# An antibody Fv against a VbhA antitoxin domain

The surface this antibody covers is largely helical and rich in acidic side chains, with a few hydrophobic and basic residues among them. It belongs to an antitoxin VbhA domain-containing protein from Alphaproteobacteria. Every structure and binding outcome here comes from computation, not measurement.

Target sequence: MTGRQRRKEVFEAARDKAEALGLKFEDDDTYLSAVERWVDGEISAAELRAEYQRLIEEREKERRIQRFVRHCLRSDA

Starting Fv: VH: QVQLQESGPGLVKPSETLSLTCTVSGFDISTAVLHWVRQAPGKGLEWLGVIVVGSSPRYNTPFTSRLTISVDTSKNQFSLKLSSVTAADTAVYYCARSSYFAFDHWGQGTLVTVSS VL: EIVLTQSPDFQSVTPKEKVTITCRASQSIGSDLHWYQQKPDQSPKLLIKHASTLQSGIPSRFSGSGSGTDFTLTINSLEAEDAATYYCQQYDSELFTFGQGTKLEIK

Here is the predicted structure of the unmutated complex.
């Protein structure tokens, strides 16, 4: 079994397990491109984790901005 | 807004080099998996190759001796060069991005005609 | 190398009918099969990824099923805008490959 095949099996097992539990699995295109690079050995597991952490941080930043914009608008609609 | 846009000459003479550029926006090119795909008139889709920034490109087997794919991160561009073209290389050329091995974003395509 | 063979090559279909297109892989590819729609003079558009996952923004009348070597794309109630050519695609260890395409036309 190649390293590529092992990494592919690890990712797909995690996705299948989350689906079987009714959990939403990450489907962001940028993250899934990073997973693809990891499976093919272009980046390390640590680099993949770092890319996912940056995605999470950007979402938190965007949510804070949107809450602030809604607060500043006088429209309740 | 993820965008890919092909550009380059629409007419290339036989035996010369076909050269195309894909300009990307709405994502960091250094995080992407980038492809060239072509489609001859009335025919199906044919994958040409893939590039990741910092890695060597990979090419479909028939093209390994004629195809060069490269990336220029400072311009947000990646390019295709196909040497020694014939009429069989007449096609619409697409650039595309993949996410876990599926092509989730495509350029609009550009027709390249190989003719004397 | 993995060959994807689609059936049928061409089908003339009536609106509101259920349409089924198949893709067969020359060897097992698990669930690593993806479907694209290409309308005349347009770029391909991803419909279904990983055999059965509907891409965001794609109407729910489209669905995918199968694993191993036999895969199916289903349009449950065909609409006029679904007239297009449909491609399956896979990735093995180094190659991305497409099926030959299935063209749907409206009667």
């Amino acid at each position: 079994m190649t390293g590529r095949q092992r990494r592919k099996e690890v990712f797909e097992a995690a996705r299948d397990k989350a689906e079987a539990l009714g959990l939403k699995f990450e489907d962001d295109d940028t993250y899934l491109s990073a997973v693809e690079r990891w499976v093919d050995g272009e980046i390390s597991a640590a680099e993949l984790r770092a890319e996912y952490q940056r995605l999470i941080e950007e979402r938190e930043k965007e949510r804070r901005i949107q809450r602030f914009v809604r607060h500043c608008l006088r429209s309740d609609a | 807004q993820v965008q890919l846009q092909e550009s380059g000459p629409g007419l290339v003479k036989p035996s010369e080099t076909l050269s195309l550029t894909c300009t990307v926006s709405g994502f960091d090119i250094s995080t992407a998996v980038l492809h060239w795909v072509r489609q001859a008139p009335g025919k199906g889709l044919e994958w040409l190759g893939v590039i990741v920034v910092g890695s060597s490109p990979r090419y479909n087997t028939p093209f390994t001796s004629r195809l060069t794919i490269s990336v220029d991160t400072s311009k947000n561009q990646f390019s295709l060069k196909l040497s020694s073209v014939t009429a069989a290389d007449t096609a619409v050329y697409y650039c595309a991005r993949s996410s876990y091995f599926a092509f989730d974003h495509w350029g609009q395509g550009t027709l390249v005609t190989v003719s004397s | 190398e993995i060959v994807l063979t689609q059936s049928p090559d061409f089908q003339s279909v009536t609106p509101k009918e259920k349409v089924t297109i198949t893709c067969r892989a020359s060897q097992s590819i698990g669930s690593d099969l993806h479907w694209y729609q290409q309308k005349p003079d347009q770029s391909p558009k991803l419909l279904i990824k990983h055999a059965s996952t509907l891409q965001s923004g794609i109407p729910s009348r489209f669905s995918g099923s199968g694993s191993g070597t036999d895969f199916t794309l289903t349009i449950n109630s065909l609409e006029a805008e679904d007239a297009a050519t449909y491609y399956c695609q896979q990735y093995d260890s180094e190659l991305f490959t497409f099926g030959q395409g299935t063209k749907l036309e409206i009667k």

Residues are numbered sequentially along each chain, not by an antibody scheme, and binder residues are labelled heavy or light.

In the starting model, heavy CDR-H3 lies along the target from Asp29 to Asp40 and reaches across to its Phe11 and Glu12. The other heavy loops meet target Arg37 and its neighbours, while the light chain touches target Lys8, Arg15 and Asp40. This design is the first running best.

## 1. Heavy H105D

The heavy H105D variant is predicted to engage the target far less strongly than the running best does. Heavy His105, in CDR-H3, hydrogen-bonds to target Asp29; with aspartate there, the model finds no reliable binding arrangement. Heavy Asp104 already lies close to the same target carboxylate, so the mutation probably trades a hydrogen bond for further repulsion. The histidine stays.

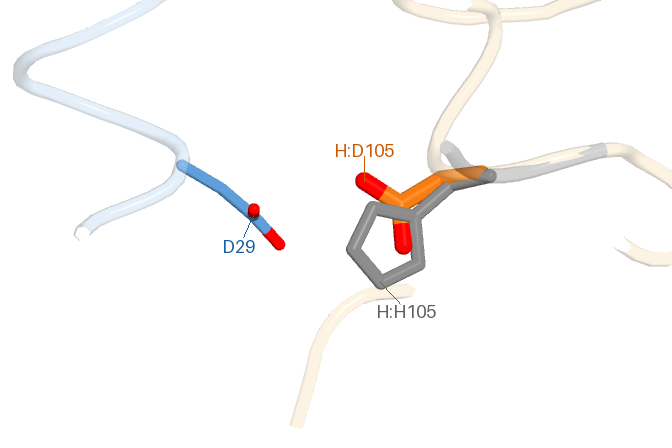
Heavy H105D laid onto the earlier pose beside target Asp29, with the old side chain gray, the new one orange and the target residue blue. In every panel, a dashed line is a polar contact in that particular model; some don't hold up in repeat predictions, and the text doesn't count them.

## 2. Heavy Y100D

Heavy Y100D sharply lowers predicted affinity. Heavy Tyr100, in the middle of CDR-H3, rests against target Phe11, Glu12, Leu32 and Val35. It hydrogen-bonds to target Glu12, and its backbone bonds to target Leu32 and Glu36. The variant cannot be placed with confidence and is dropped. Aspartate likely leaves the hydrophobic patch uncovered while bringing a negative charge near two glutamates.

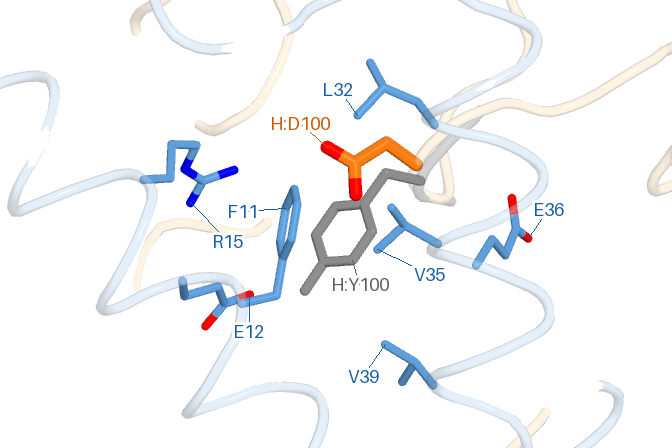
Heavy Y100D laid onto the earlier pose, among target Phe11, Glu12, Leu32, Val35 and Glu36.

## 3. Heavy S55R

Should the binder carry heavy S55R, its affinity is expected to rise. Heavy Ser55, in CDR-H2, hydrogen-bonds to Glu42 in a target loop. Arginine bonds to that residue's backbone and also lies against it, and elsewhere light Ser93 gains contact with target Arg4. A long, positive side chain plausibly suits this acidic edge, although no salt bridge to target Glu42 appears. The variant becomes the running best.

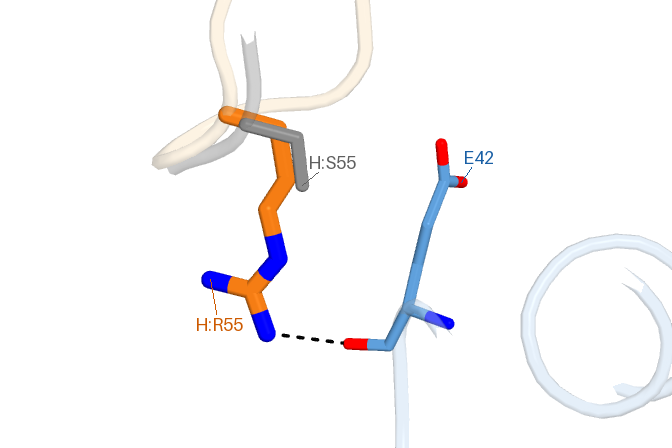
Heavy S55R beside target Glu42.

## 4. Heavy S99T

When heavy S99T is applied, modelled binding weakens greatly. Heavy Ser99, in CDR-H3, fits against target Asp29 and Leu32 and hydrogen-bonds to the target's Asp29 backbone and Ser33. Threonine keeps a hydroxyl, yet gives no dependable complex. Its extra methyl group may be hard to accommodate as the loop sits in this design, but the contacts do not establish a cause. Serine is retained.

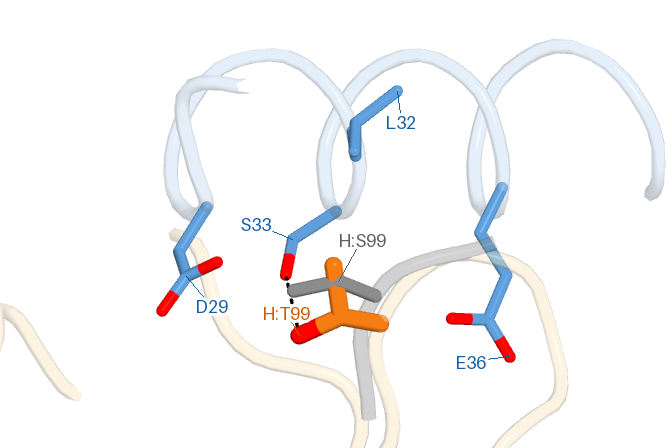
Heavy S99T with target Asp29, Leu32, Ser33 and Glu36.

## 5. Heavy T31V

Following heavy T31V, predicted binding is greatly reduced. Heavy Thr31, in CDR-H1, hydrogen-bonds through its backbone to target Arg37. Valine has nearly the same shape and could offer the same backbone bond, so this contact does not explain why the variant lacks a credible bound position. The mutation is set aside.

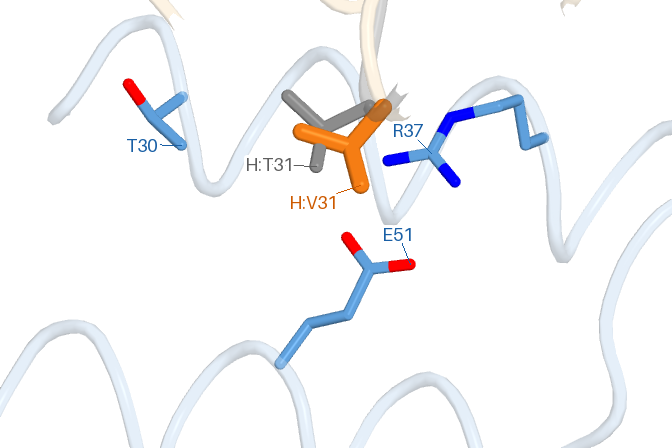
Heavy T31V with target Thr30, Arg37 and Glu51.

## 6. Heavy F101A

The heavy F101A variant is computed to bind much less strongly than the running best. The ring of heavy Phe101, in CDR-H3, covers target Glu36, Val39 and Asp40, while its backbone bonds to that glutamate. With alanine, the docking becomes uncertain. A methyl group presumably cannot replace the broad packing surface of the ring, and phenylalanine stays.

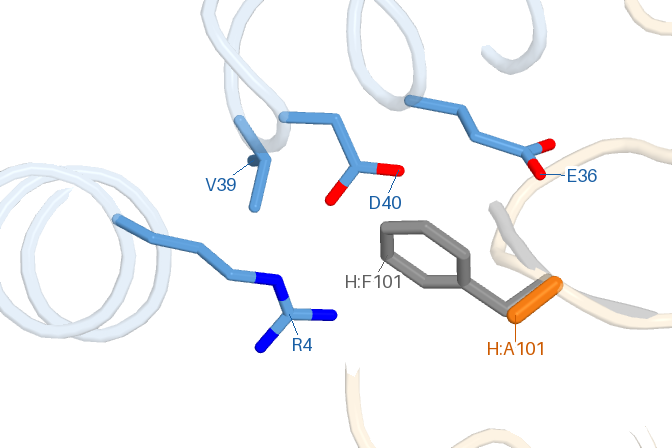
Heavy F101A laid onto the earlier pose, with target Arg4, Glu36, Val39 and Asp40.

## 7. Light S93Y

Light S93Y lowers the binder's predicted affinity. Light Ser93, in CDR-L3, touches target Arg4. Tyrosine spreads over target Arg4, Gln5 and Lys8 and adds a backbone hydrogen bond to the arginine. However, heavy Ser99 loses contact with target Leu32, heavy Phe101 loses target Asp40, and heavy Arg58 comes near the like charge of target Arg4. The local gain seems to be paid for by a poorer fit at the centre, and it is not kept.

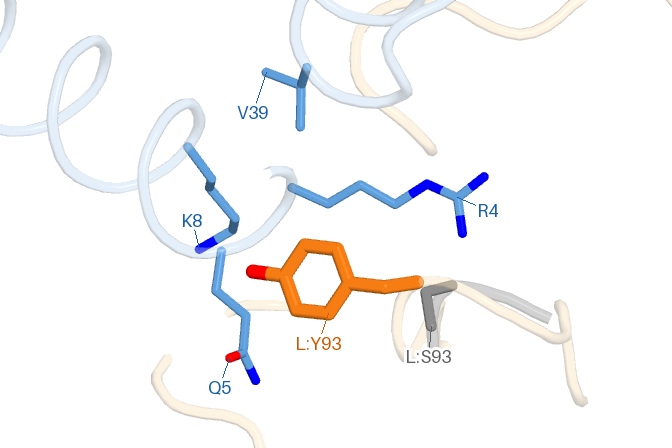
Light S93Y with target Arg4, Gln5, Lys8 and Val39.

## 8. Heavy Y100F

Should the binder carry heavy Y100F, its affinity is expected to fall steeply. In the running best, heavy Tyr100 lies against target Phe11, Glu12 and Val35 and hydrogen-bonds to the glutamate. Phenylalanine lacks only the hydroxyl, yet no well-defined complex emerges. This suggests that the bond to target Glu12 matters and that a ring alone is insufficient. Tyrosine remains.

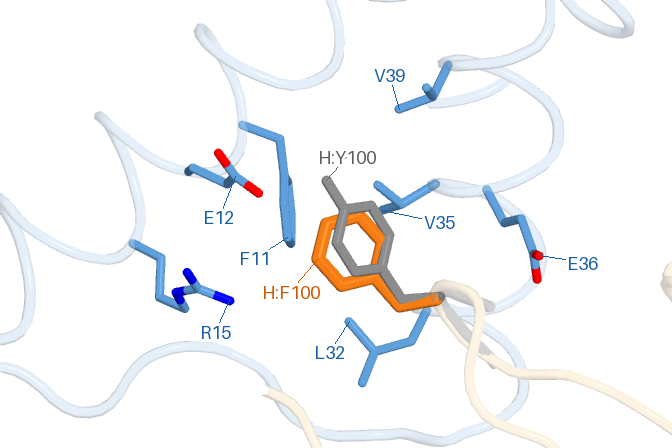
Heavy Y100F among target Phe11, Glu12, Leu32, Val35 and Glu36.

## 9. Heavy F101M

When heavy F101M is applied, computed binding becomes far weaker. Methionine is hydrophobic and might cover target Glu36, Val39 and Asp40 as heavy Phe101 does, but the model cannot settle on a placement. Taken with alanine, this points to a need for a broad, rigid face that a flexible chain does not supply. The running best is unchanged.

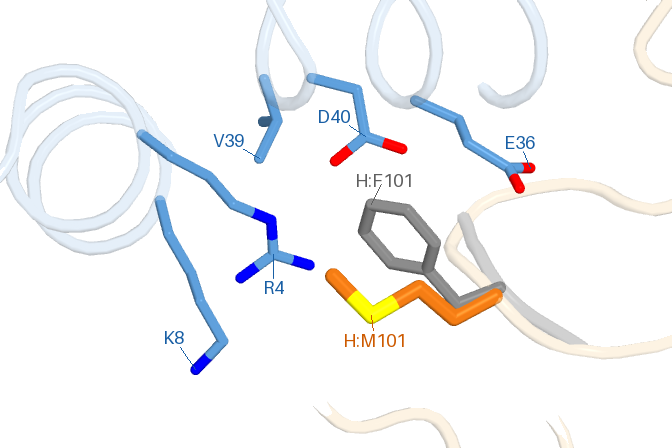
Heavy F101M laid onto the earlier pose, with target Arg4, Lys8, Glu36, Val39 and Asp40.

## 10. Heavy Y100K

Following heavy Y100K, predicted binding is severely reduced. Lysine could in principle pair with target Glu12, the hydrogen-bond partner of heavy Tyr100, but the variant yields no trustworthy complex. Opposite charge apparently cannot make up for removing the ring from target Phe11 and Val35. The mutation is discarded.

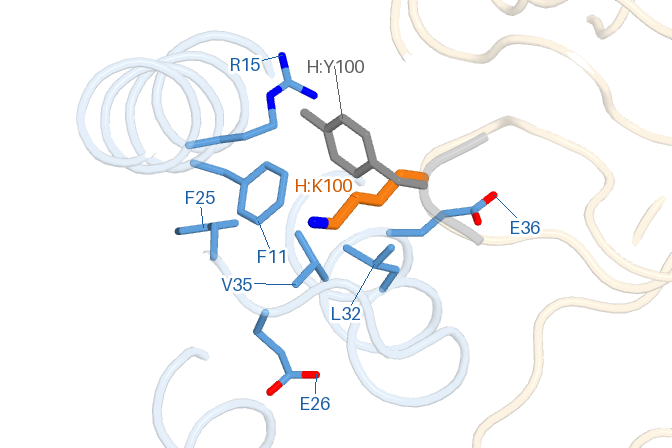
Heavy Y100K laid onto the earlier pose, among target Phe11, Arg15, Leu32, Val35 and Glu36.

## 11. Light F96P

The light F96P variant is predicted to engage the target more strongly than the running best does. Light Phe96, in CDR-L3, only grazes target Glu36, and proline makes no lasting contact with the target.

The changes lie elsewhere. Heavy Tyr100 gains contact with target Leu32 as heavy Ser99 loses it, and heavy Phe101 reaches target Lys8. Light Tyr91 exchanges its hydrogen bond to target Asp40 for a backbone bond to target Arg4, and light Asp32 no longer sits near the like charge of target Glu12. Proline probably acts indirectly, by removing bulk or constraining the loop. It joins heavy S55R in the running best.

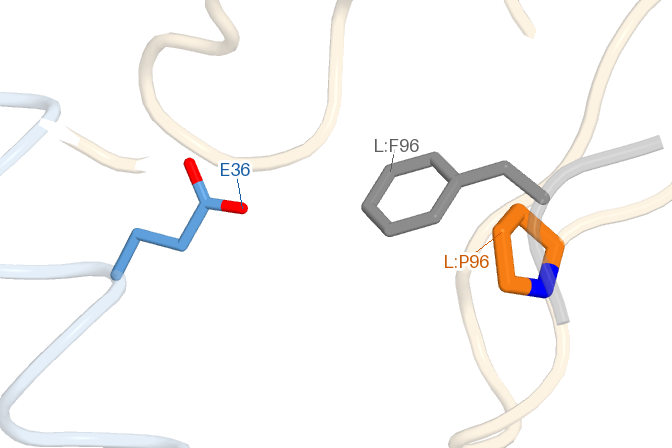
Light F96P with target Glu36.

## 12. Heavy Y100M

Heavy Y100M greatly lowers modelled affinity. Methionine is chemically suited to target Phe11, Leu32 and Val35, which heavy Tyr100 covers, but it has neither a flat ring nor a hydroxyl for target Glu12. Those losses likely explain why no convincing complex forms. Tyrosine stays.

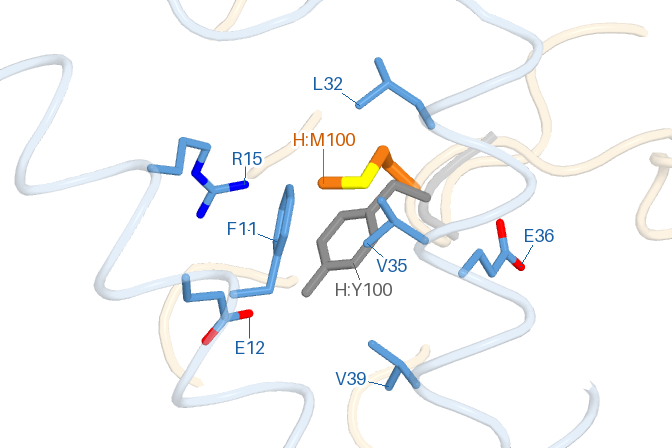
Heavy Y100M among target Phe11, Glu12, Leu32, Val35 and Glu36.

## 13. Heavy T31V

Should the present running best carry heavy T31V, its affinity is expected to hold roughly steady. Valine preserves the backbone hydrogen bond to target Arg37, leans against that residue and adds a backbone bond to target Ser33. These additions bring no clear benefit, so threonine is kept. The same mutation fares far worse in variant 5, which differs only in lacking light F96P; the proline appears to make the interface more tolerant here.

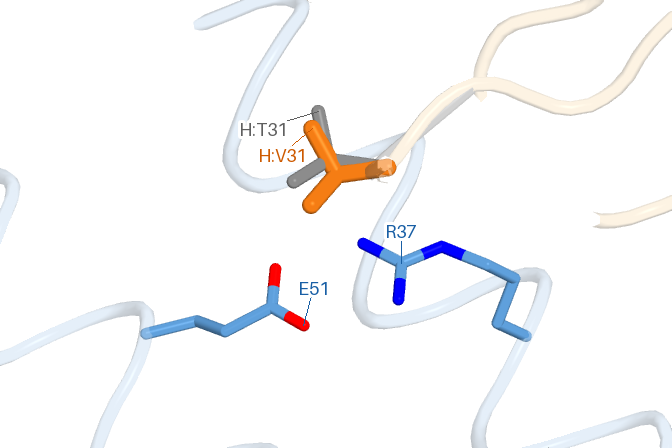
Heavy T31V with target Arg37 and Glu51.

## 14. Heavy Y100I

When heavy Y100I is applied, binding is predicted to weaken drastically. Isoleucine still touches target Phe11, Leu32 and Val35 and keeps the backbone bond to target Glu36, but loses target Glu12 altogether, along with the backbone bond to target Leu32. Heavy Ser99 also gives up its bond to target Asp29, and heavy Phe101 its contact with target Asp40. Gains elsewhere, such as heavy Thr31 against target Thr30, do not compensate. Hydrophobic cover alone again seems inadequate, and the variant is dropped.

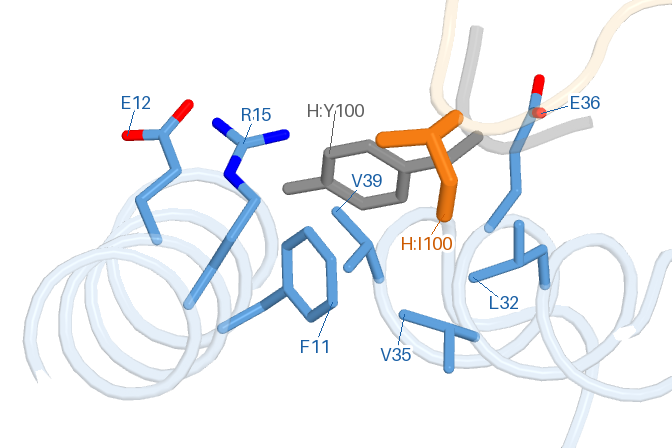
Heavy Y100I among target Phe11, Glu12, Leu32, Val35 and Glu36.

## 15. Light S93G

Following light S93G, computed binding is greatly reduced. Light Ser93 by now makes a backbone hydrogen bond to target Arg4, whereas glycine merely brushes target Arg4, Lys8 and Val39. Target Arg37 loses its bond to heavy Thr31 and its packing with heavy Val33, and heavy Ser99 loses its bond to target Asp29. Heavy Arg55 gains a salt bridge to target Asp40 but approaches the positive target Arg4. Such widespread changes suggest that a more flexible loop lets the Fv shift. Serine is retained.

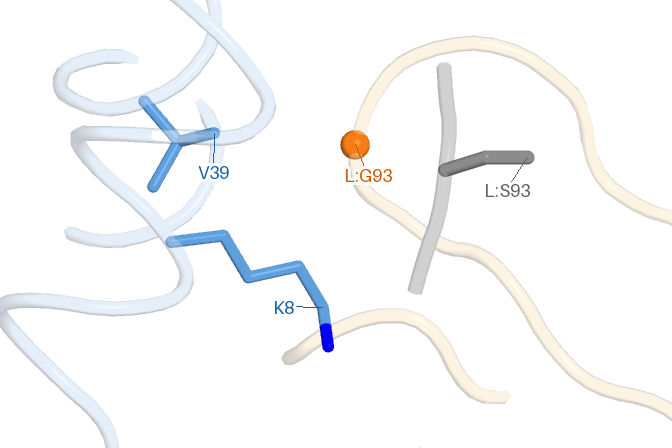
Light S93G, with the old binder laid onto the new pose, near target Lys8 and Val39.

## 16. Heavy S99T

The heavy S99T variant is now predicted to bind more strongly than the running best. Heavy Ser99 at this stage contacts only target Asp29. Threonine gives up the hydrogen bond to that residue's backbone but nestles against both it and target Leu32. Next door, heavy Tyr100 loses its packing and backbone bond with target Leu32 and settles against target Glu36.

Only light F96P separates this design from variant 4, so the proline plausibly reseats CDR-H3 in a way that makes the extra methyl group useful. Heavy S99T is carried forward.

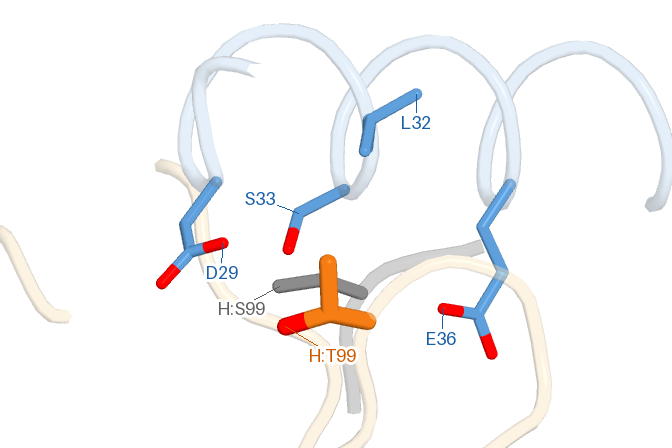
Heavy S99T with target Asp29, Leu32, Ser33 and Glu36.

## 17. Heavy T99R

Heavy T99R lowers predicted affinity. Arginine forms a salt bridge with target Asp29, bonds to its backbone and touches target Ser33, but lacks threonine's contact with target Leu32. Heavy Tyr100 and heavy Phe101 also lose packing against target Glu36 and Asp40, respectively. The long side chain probably unsettles its aromatic neighbours by more than the charge pair repays, and threonine stays.

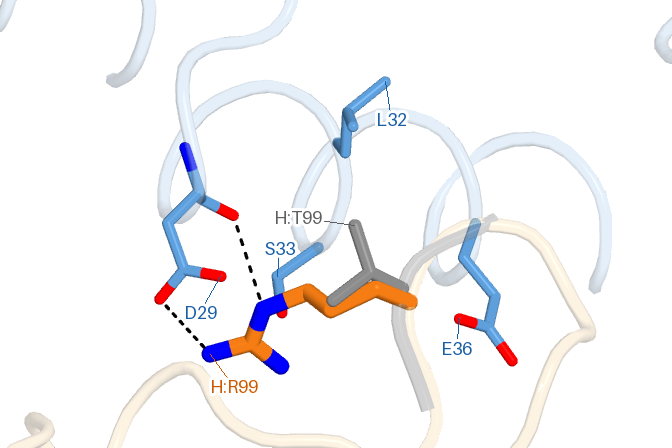
Heavy T99R with target Asp29, Leu32, Ser33 and Glu36.

## 18. Heavy F101R

Should the binder carry heavy F101R, its affinity is expected to fall. Heavy Phe101 now spans target Arg4, Lys8, Glu36, Val39 and Asp40. Arginine keeps the backbone bond and forms salt bridges with both acids, but packs only against target Glu36 and lies near the like charge of target Arg4. As with alanine and methionine, losing the ring's broad coverage seems to be the cost. The mutation is not adopted.

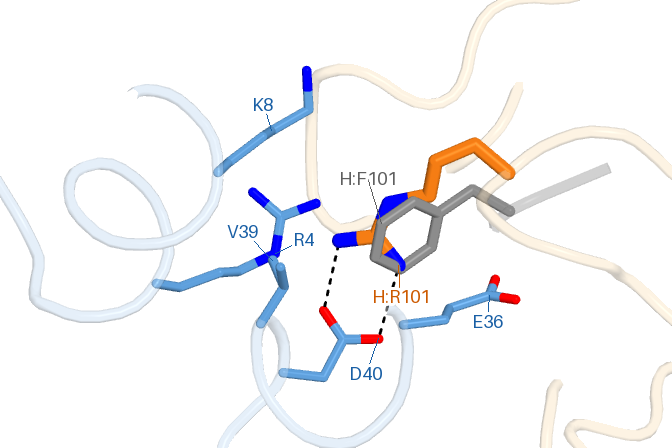
Heavy F101R with target Arg4, Lys8, Glu36, Val39 and Asp40.

## What this target wants from a binder

The best design overall carries heavy S55R, heavy S99T and light F96P. It has a confidently modelled interface and is predicted to bind far better than the starting Fv.

Final Fv: VH: QVQLQESGPGLVKPSETLSLTCTVSGFDISTAVLHWVRQAPGKGLEWLGVIVVGRSPRYNTPFTSRLTISVDTSKNQFSLKLSSVTAADTAVYYCARSTYFAFDHWGQGTLVTVSS VL: EIVLTQSPDFQSVTPKEKVTITCRASQSIGSDLHWYQQKPDQSPKLLIKHASTLQSGIPSRFSGSGSGTDFTLTINSLEAEDAATYYCQQYDSELPTFGQGTKLEIK

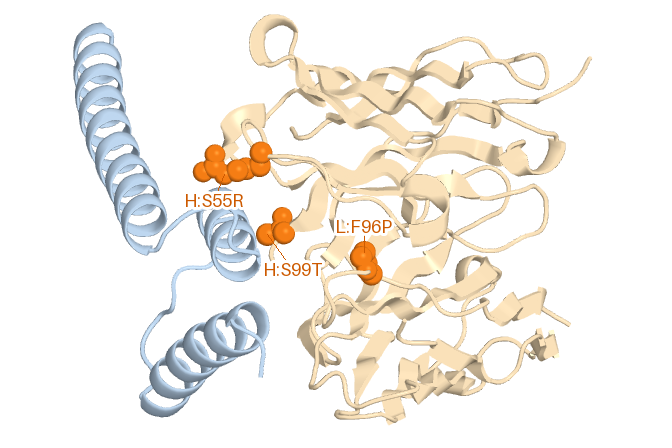
The whole final complex, with the target pale blue, the binder pale orange and the side chains that differ from the start as orange spheres.

The predictions favor an interface built on two aromatic residues in CDR-H3. Heavy position 100 needs tyrosine, with a ring for target Phe11 and Val35 and a hydroxyl for target Glu12. Heavy position 101 does best with phenylalanine, spread over target Val39 and the charged residues around it. Both hold target Glu36 through their backbones.

Around this core, the models prefer arginine at heavy position 55, which in the final design meets target Glu42 and forms a salt bridge with target Glu47. They favor serine at light position 93, beside target Arg4, and proline at light position 96. Heavy position 99 suits a small residue, with threonine preferred only once that proline is present.

They disfavor added negative charge near target Asp29, every tested replacement of the two aromatic residues, and either glycine or tyrosine at light position 93. Acidic as this surface is, salt bridges gained at the expense of central packing lower predicted affinity.